# Fitting a nanobody to a basic helix on a putative Se/S carrier domain

A surface that mixes exposed hydrocarbon with positive charge poses a chemical problem: a binder must cover the nonpolar parts without stranding nearby charges away from water. The putative Se/S carrier protein-like domain-containing protein from Bacillota presented such a surface, centered on a helix bearing valine, isoleucine, lysine and arginine.

Target sequence: MDKYCVMTFKSVSYSIKFEKRMKENGMDVKLIPVPRSISASCGMCGRFECSQRDEIERICGENKIQYEGIYEFMK

Starting nanobody (VHH): EVQLQASGGGFVQPGGSLRLSCAASGALSSDGVLGWFRQAPGKEREFVSAILWDDGDTHYYADSVKGRFTISRDNSKNTVYLQMNSLRAEDTATYYCAWGDFDSPSSPFDYWGQGTQVTVSS

Predicted starting complex, target first:
């Protein structure tokens, strides 16, 4: 079964920065609503193939994109 | 050095429409974002919509407003619009526009306008 990864952020502005910087670096990411299994609060998080996780985390560090967690989900 | 003026609020019945305007002035960088937020009494401020300043084609919506609200901008006037259709009582709030710069080491939304009141009531 294929998995996908979801990165959560402290605010919507970090999620927007995430998408912009990831697209600039050639990463295939999407913003989705925060899954209810993670939180009931409103917001957006980043969805991506888990195989990209290490590269995405590196880019976050280089671009000062703070995130709260990364979660795995089944497709 | 960015100043924002939100306007266009008012009273409207459920199902009605309003268009909010955010006039922006100052040093608006091409690596920026303008967003709409709202706050109802007793609730935390929540994200509504945003538009990137670099091309005007990239925009974002909170799930609760998708399909009902449309963000757009007029670069000749440095003005962003929020067209709000099919309004519901839960859309009642003070609406704020805010500006952010993606290269800032602080919060992306550093500049906030004064709010404009939207009241949806029968």
């Amino acid at each position: 079964m294929d998995k996908y990864c979801v990165m959560t952020f402290k605010s919507v502005s970090y999620s927007i920065k995430f998408e912009k910087r990831m697209k600039e670096n050639g990463m295939d990411v999407k913003l989705i609503p925060v899954p209810r299994s993670i939180s009931a609060s409103c917001g957006m998080c980043g969805r991506f193939e888990c195989s990209q996780r290490d590269e995405i985390e590196r880019i976050c560090g280089e671009n000062k994109i703070q995130y709260e967690g990364i979660y795995e989900f089944m497709k | 050095e960015v100043q924002l003026q939100a306007s266009g609020g008012g009273f409207v019945q459920p199902g009605g429409s309003l268009r909010l305007s955010c006039a922006a002035s100052g040093a608006l960088s091409s690596d920026g974002v303008l967003g709409w937020f709202r706050q109802a009494p007793g609730k935390e401020r929540e994200f509504v919509s945003a538009i990137l300043w670099d091309d005007g084609d990239t925009h974002y919506y909170a799930d609760s407003v998708k399909g009902r609200f449309t963000i757009s901008r007029d670069n000749s006037k440095n003005t962003v619009y929020l067209q709000m259709n099919s309004l519901r009582a839960e859309d009642t709030a003070t609406y704020y526009c805010a500006w952010g710069d993606f290269d800032s080491p602080s919060s992306p939304f550093d500049y906030w306008g004064q709010g404009t009141q939207v009241t949806v009531s029968s």

Residues are numbered sequentially along each chain, not by an antibody scheme. All structures and binding effects were estimated by modeling, and none was tested experimentally. Each round mutated the baseline, the best design up to that point.

## The helical face

Round 1 made Phe102→Glu in the binder's CDR3. The phenylalanine had rested on target Ile16, Lys17 and Lys20, with its backbone hydrogen-bonded to Lys17. Placed in the baseline, the mutation severely impaired predicted binding, and no reliable pose emerged. Lysines have hydrocarbon stems as well as charged tips, and glutamate probably covered those stems poorly.

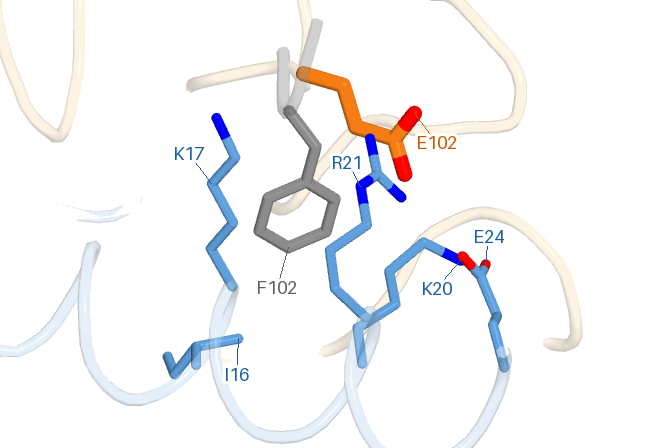
Phe102→Glu overlaid on the earlier pose near Ile16, Lys17 and Lys20, with the old side chain gray, the new one orange and target residues blue. Throughout, dashed lines are the polar contacts of just the one model drawn; a bond that most other predictions lack is treated as absent in the text.

Round 2 tried Asp31→Tyr in CDR1, where aspartate formed salt bridges with target Lys20 and Arg21. This appeared to hurt modeled binding. The complex could not be placed with confidence, plausibly because a neutral ring could not replace the charge pairing.

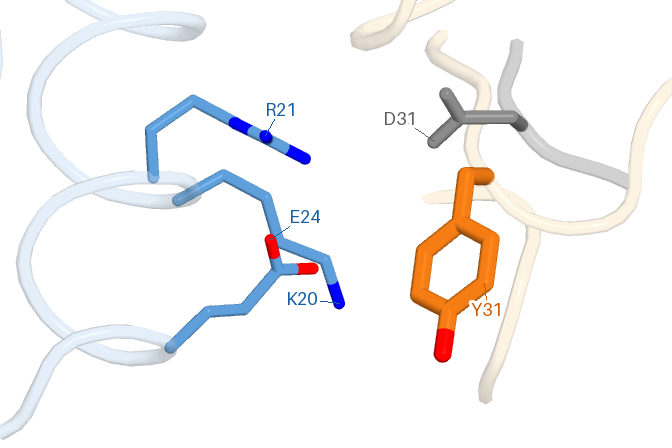
Asp31→Tyr beside target Lys20, Arg21 and Glu24.

Round 3 introduced Phe109→Asn, replacing a CDR3 ring that lay against target Ser13. It amounted to a large predicted downgrade, with no dependable pose. The ring may have supported the loop as well as touching the target.

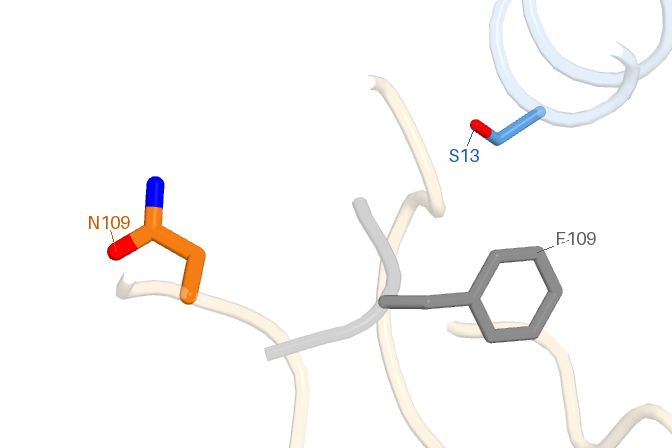
Phe109→Asn overlaid on the earlier pose at target Ser13.

Round 4 made Ala50→Asn in CDR2, where alanine only grazed target Ile16. The substitution sharply weakened computed binding and left the docking uncertain. A larger, polar group probably fitted badly beside the isoleucine.

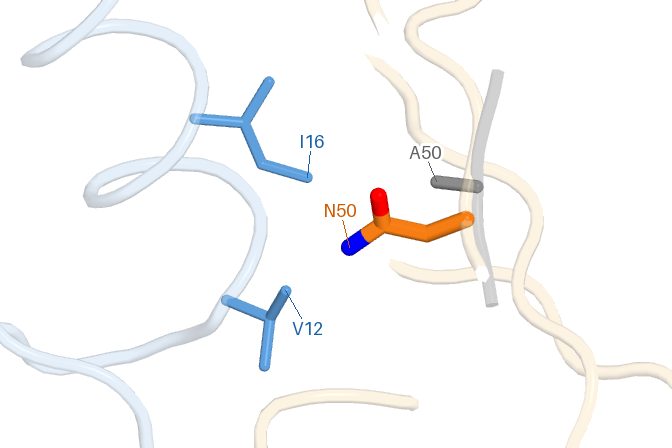
Ala50→Asn near target Val12 and Ile16.

Round 5 returned to the ring over target Ile16, Lys17 and Lys20 with Phe102→Lys. Modeled binding looked much poorer, and no convincing pose was found. Since both charges had now fared badly here, lost nonpolar packing was the likelier common cause.

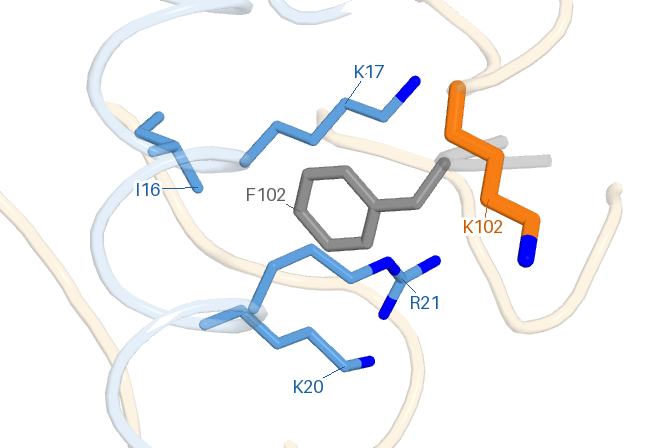
Phe102→Lys among target Ile16, Lys17, Lys20 and Arg21.

Round 6 combined Val33→Ile, Leu52→Arg, Asp103→Glu and Phe109→Tyr. Binder Val33 had no steady contact, while Leu52 brushed target Ile16, Asp103 paired with Arg21, and Phe109 lay on Ser13. The set was a major predicted downgrade, without a trustworthy pose. An arginine near target Lys20 was a reasonable suspect, but no mutation could be singled out.

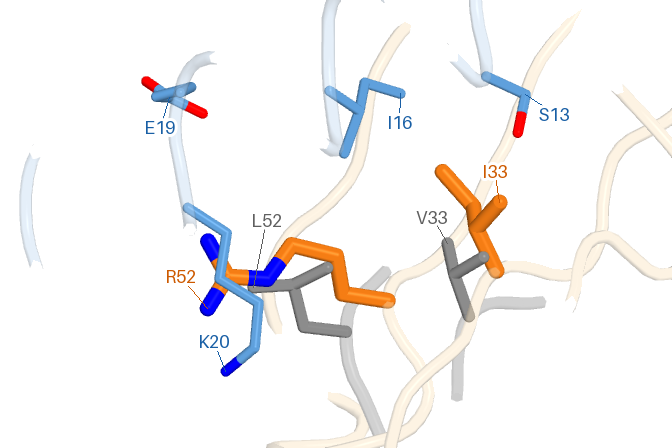
Leu52→Arg and Val33→Ile near target Ser13, Ile16, Glu19 and Lys20.

## The loops around Ile16

Round 7 made Pro108→Phe in CDR3, where proline sat against target Ser13. The mutation boosted predicted binding, and this design became the baseline. The ring reached both Ser13 and Ile16, although binder Phe109 lost most of its contact with Ser13. Extra coverage of the isoleucine probably explained the gain.

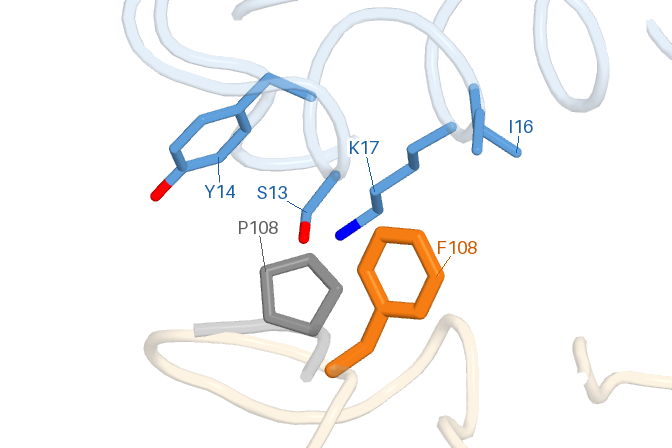
Pro108→Phe beside target Ser13, Tyr14, Ile16 and Lys17.

Round 8 tested Leu52→Gln at a CDR2 position lightly touching target Ile16 and Lys20. It seemed to hurt computed binding. Glutamine only skimmed Glu19 and Lys20, and binder Asp31 lost its salt bridge to Arg21. The amide apparently offered nothing to repay leaving Ile16.

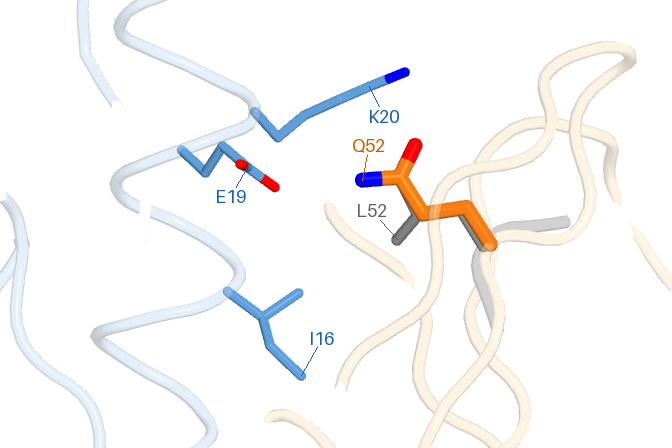
Leu52→Gln near target Ile16, Glu19 and Lys20.

Round 9 tried Phe102→Leu on the patch formed by target Ile16, Lys17 and Lys20. The mutation was neutral for predicted binding and was not retained. Leucine kept the backbone hydrogen bond and lysine packing but gave up Ile16, which binder Val33 now touched. Binder Ser107 gained contacts with Ser13 and Tyr14, while Phe108 left Ser13. Position 102 thus seemed to need nonpolar bulk rather than aromaticity.

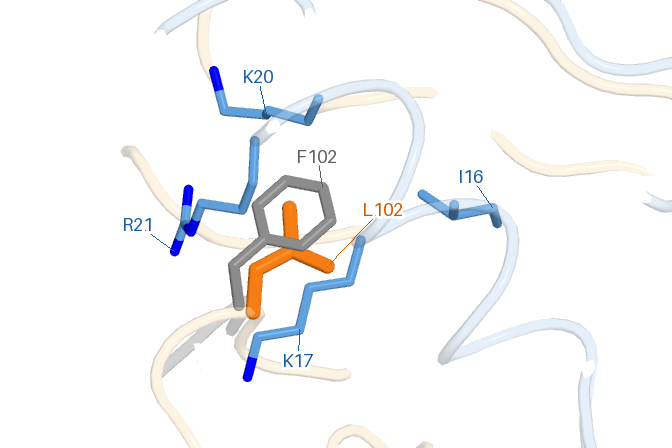
Phe102→Leu among target Ile16, Lys17, Lys20 and Arg21.

Round 10 made Ser107→Arg at a CDR3 position with no steady target contact in the baseline. It greatly impaired modeled binding, and no credible pose remained. The contacts offered no explanation, though a long cation might have been crowded or repelled by this basic face.

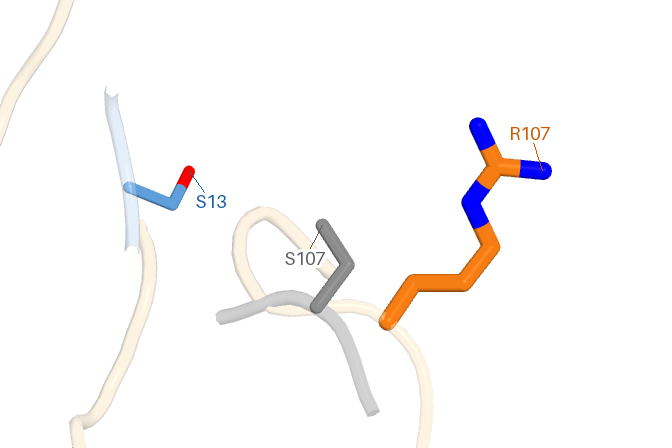
Ser107→Arg near target Ser13.

## The rim around Lys20 and Arg21

Round 11 combined Asp31→Glu, Asp103→Glu, Ser107→Ile and Phe109→Asn. Both aspartates paired with target Arg21, with Asp31 also near the like-charged Glu24; Ser107 lacked a steady partner, and Phe109 grazed Ser13. Together the mutations appeared to reduce predicted binding. Both glutamates retained Arg21, and Glu31 added Lys20 while staying near Glu24. Ile107 met Ser13 and Tyr14, and Val33 met Ile16, but Asn109 made no lasting contact and binder Asp63 left target Pro33. New contacts alone did not guarantee a better design.

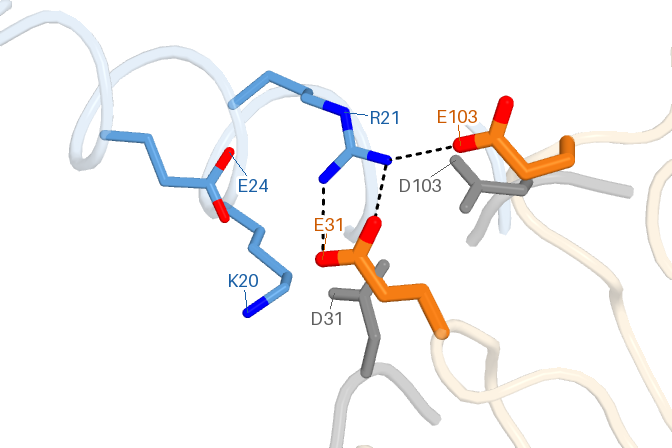
Asp31→Glu and Asp103→Glu beside target Lys20, Arg21 and Glu24.

Round 12 joined Asp31→Glu, Leu52→Ile, Ser107→Asp and Phe109→Tyr. Beforehand, Asp31 paired with target Arg21, Leu52 brushed Ile16 and Lys20, Ser107 had no regular contact, and Phe109 skimmed Ser13. The combination was a computed downgrade. The pose shifted, with Ile52 on Ile16 and Val33 on both Ser13 and Ile16. Glu31 kept Arg21, Asp107 found no partner, and Tyr109 still only skimmed Ser13. These contacts did not account for the loss.

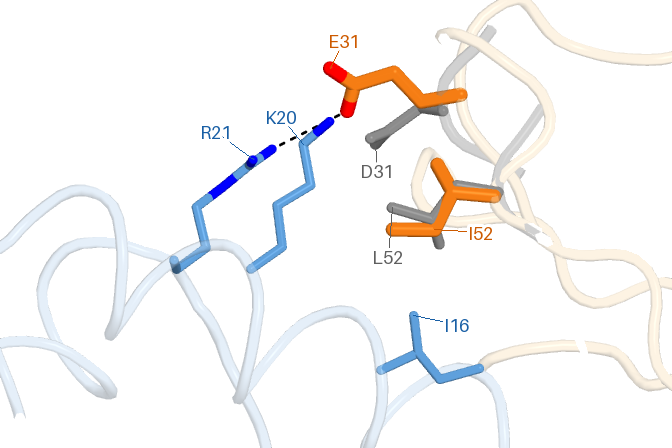
Asp31→Glu and Leu52→Ile near target Ile16, Lys20 and Arg21, with the old binder overlaid on the new pose.

Round 13 made Phe102→Thr, again replacing the ring on target Ile16, Lys17 and Lys20. Predicted binding fell steeply, and the pose became unreliable. Threonine was probably too short and polar to cover the lysine stems as leucine had.

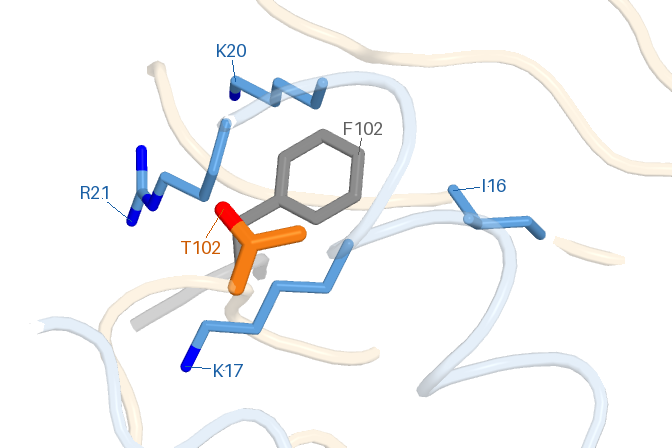
Phe102→Thr among target Ile16, Lys17, Lys20 and Arg21.

Round 14 tested Asp54→Gln in CDR2, where aspartate formed a salt bridge with target Lys20. The mutation seemed to weaken modeled binding. Glutamine scarcely reached the lysine, and although binder Asp31 picked up a bridge to it, that apparently did not compensate for the missing charge.

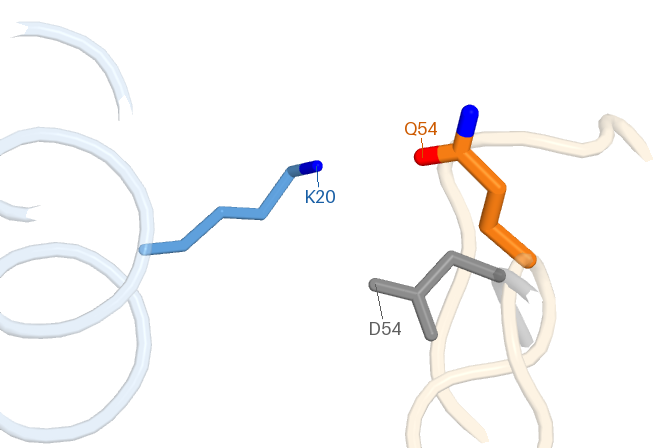
Asp54→Gln beside target Lys20.

Round 15 isolated Asp103→Glu, lengthening the CDR3 partner of target Arg21. It counted as neutral for predicted binding, and the baseline stood. The salt bridge persisted, suggesting that the flexible arginine could accommodate either reach.

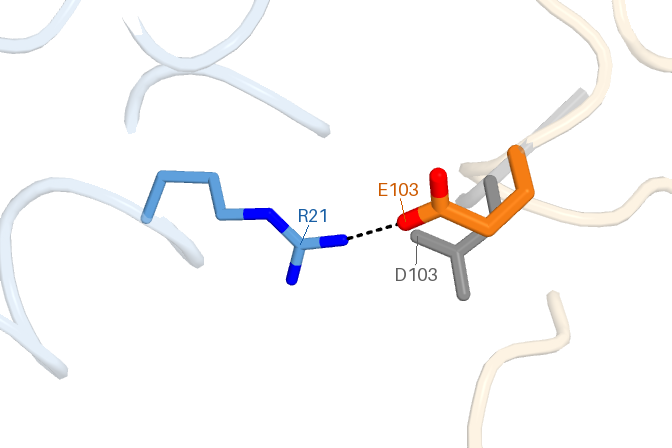
Asp103→Glu beside target Arg21.

Round 16 combined Asp54→Gln, Asp103→Trp, Phe108→Asn and Phe109→Leu. The aspartates had paired with target Lys20 and Arg21, respectively; Phe108 covered Ser13 and Ile16, and Phe109 grazed Ser13. The set severely impaired computed binding and yielded no secure pose. Removing charge pairing and aromatic packing together probably contributed, in unknown shares.

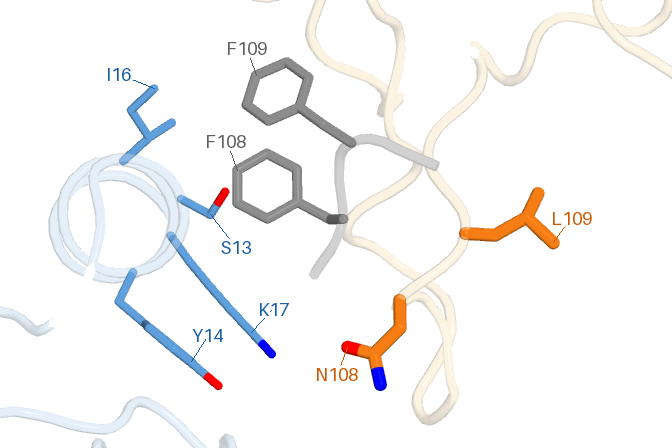
Phe108→Asn and Phe109→Leu overlaid on the earlier pose near target Ser13, Tyr14, Ile16 and Lys17.

Round 17 made Asp31→Leu, replacing the acid paired with target Arg21 and close to Glu24. It appeared to hurt predicted binding badly, leaving the placement unresolved. As with tyrosine, the lost salt bridge seemingly outweighed any relief of repulsion from Glu24.

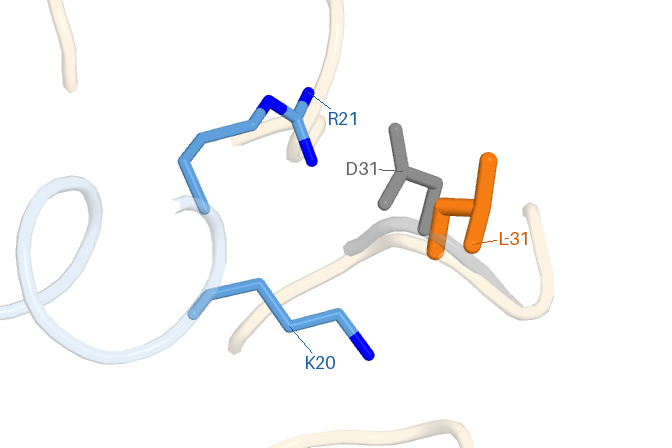
Asp31→Leu overlaid on the earlier pose beside target Lys20 and Arg21.

## CDR3 along Ser11, Ser13 and Tyr14

Round 18 introduced Gly100→Asp where the binder had no steady target contact. This was a predicted upgrade and became the baseline. Aspartate packed against target Ser13 and hydrogen-bonded to it, plausibly anchoring the loop. Binder Val33 and Leu52 settled onto Ile16, and the Ser107 backbone bonded to Ser11. In exchange, binder Phe37 left Val12, Asp63 left Pro33, and Phe108 left Ser13.

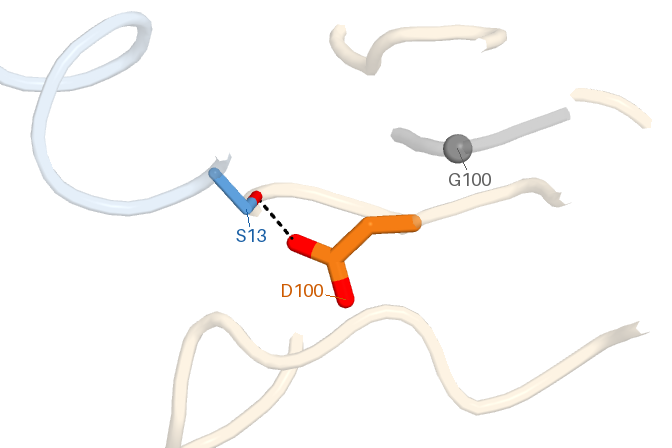
Gly100→Asp beside target Ser13.

Round 19 combined Phe102→Leu, Pro105→Asp, Ser107→Gly and Phe108→Glu. Phe102 held its usual patch, and Pro105 grazed target Tyr14 and Lys64. Ser107 lay on Ser13 and Tyr14, with backbone bonds to Ser11 and Tyr14, while Phe108 now rested on Lys10, Ser11 and Tyr14. The set boosted modeled binding and was kept. Asp105 formed salt bridges with Lys17 and Lys64, Leu102 retained the lysine packing and backbone bond, Gly107 kept the bond to Ser11, and Glu108 only brushed Ser13. Binder Asp63 regained Pro33 and Asp103 regained Arg21, while Leu52 left Ile16 and Asp100 packed less against Ser13. The new charge pairing was an attractive explanation, but it was never tested alone.

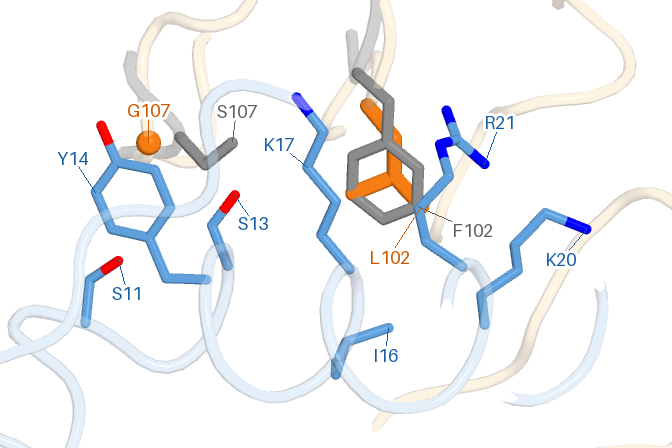
Phe102→Leu and Ser107→Gly along target Ser11, Ser13, Tyr14, Ile16, Lys17 and Lys20.

## The assembled interface

The round 19 design was the best overall, with a confidently modeled interface and much better predicted binding than the start. It carried Gly100→Asp, Phe102→Leu, Pro105→Asp, Ser107→Gly and, by way of phenylalanine, Pro108→Glu.

Final sequence: EVQLQASGGGFVQPGGSLRLSCAASGALSSDGVLGWFRQAPGKEREFVSAILWDDGDTHYYADSVKGRFTISRDNSKNTVYLQMNSLRAEDTATYYCAWDDLDSDSGEFDYWGQGTQVTVSS

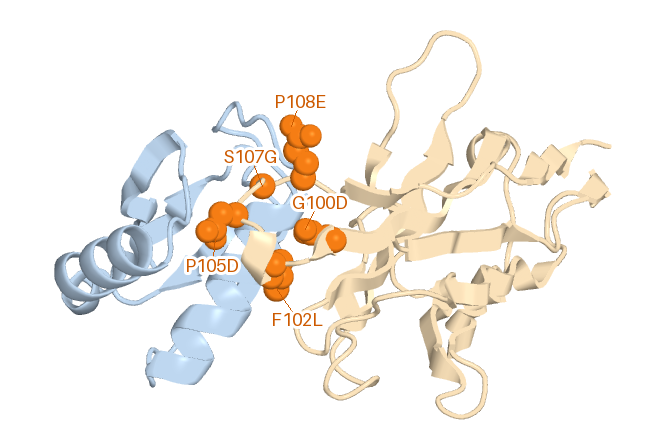
The final complex, with the target pale blue, the binder pale orange and side chains differing from the start shown as orange spheres.

## What this target wants

The predictions favored a nonpolar center bordered by acids. At the center, binder position 102 needed a sizable hydrophobic residue, phenylalanine or leucine, across the stems of target Lys17 and Lys20. Binder Val33 and framework Tyr60 covered Ile16, with Tyr60 also touching Leu31 and hydrogen-bonding to Glu19. Binder Phe47 lay on Val12 and Met44, and Phe109 on Val12 and Ser13.

At the border, the models favored acids at binder positions 31 and 54 for target Lys20 and Arg21, and accepted either aspartate or glutamate at 103. Asp100 supplied a hydrogen bond to Ser13. Asp105, facing Lys17 and Lys64, was supported only as part of a combination, as were Gly107 and Glu108.

The changes to avoid, by these predictions, were neutral replacements at 31 or 54, charged or small polar residues at 102, asparagine at 50 or 109, glutamine at 52, and arginine at 107.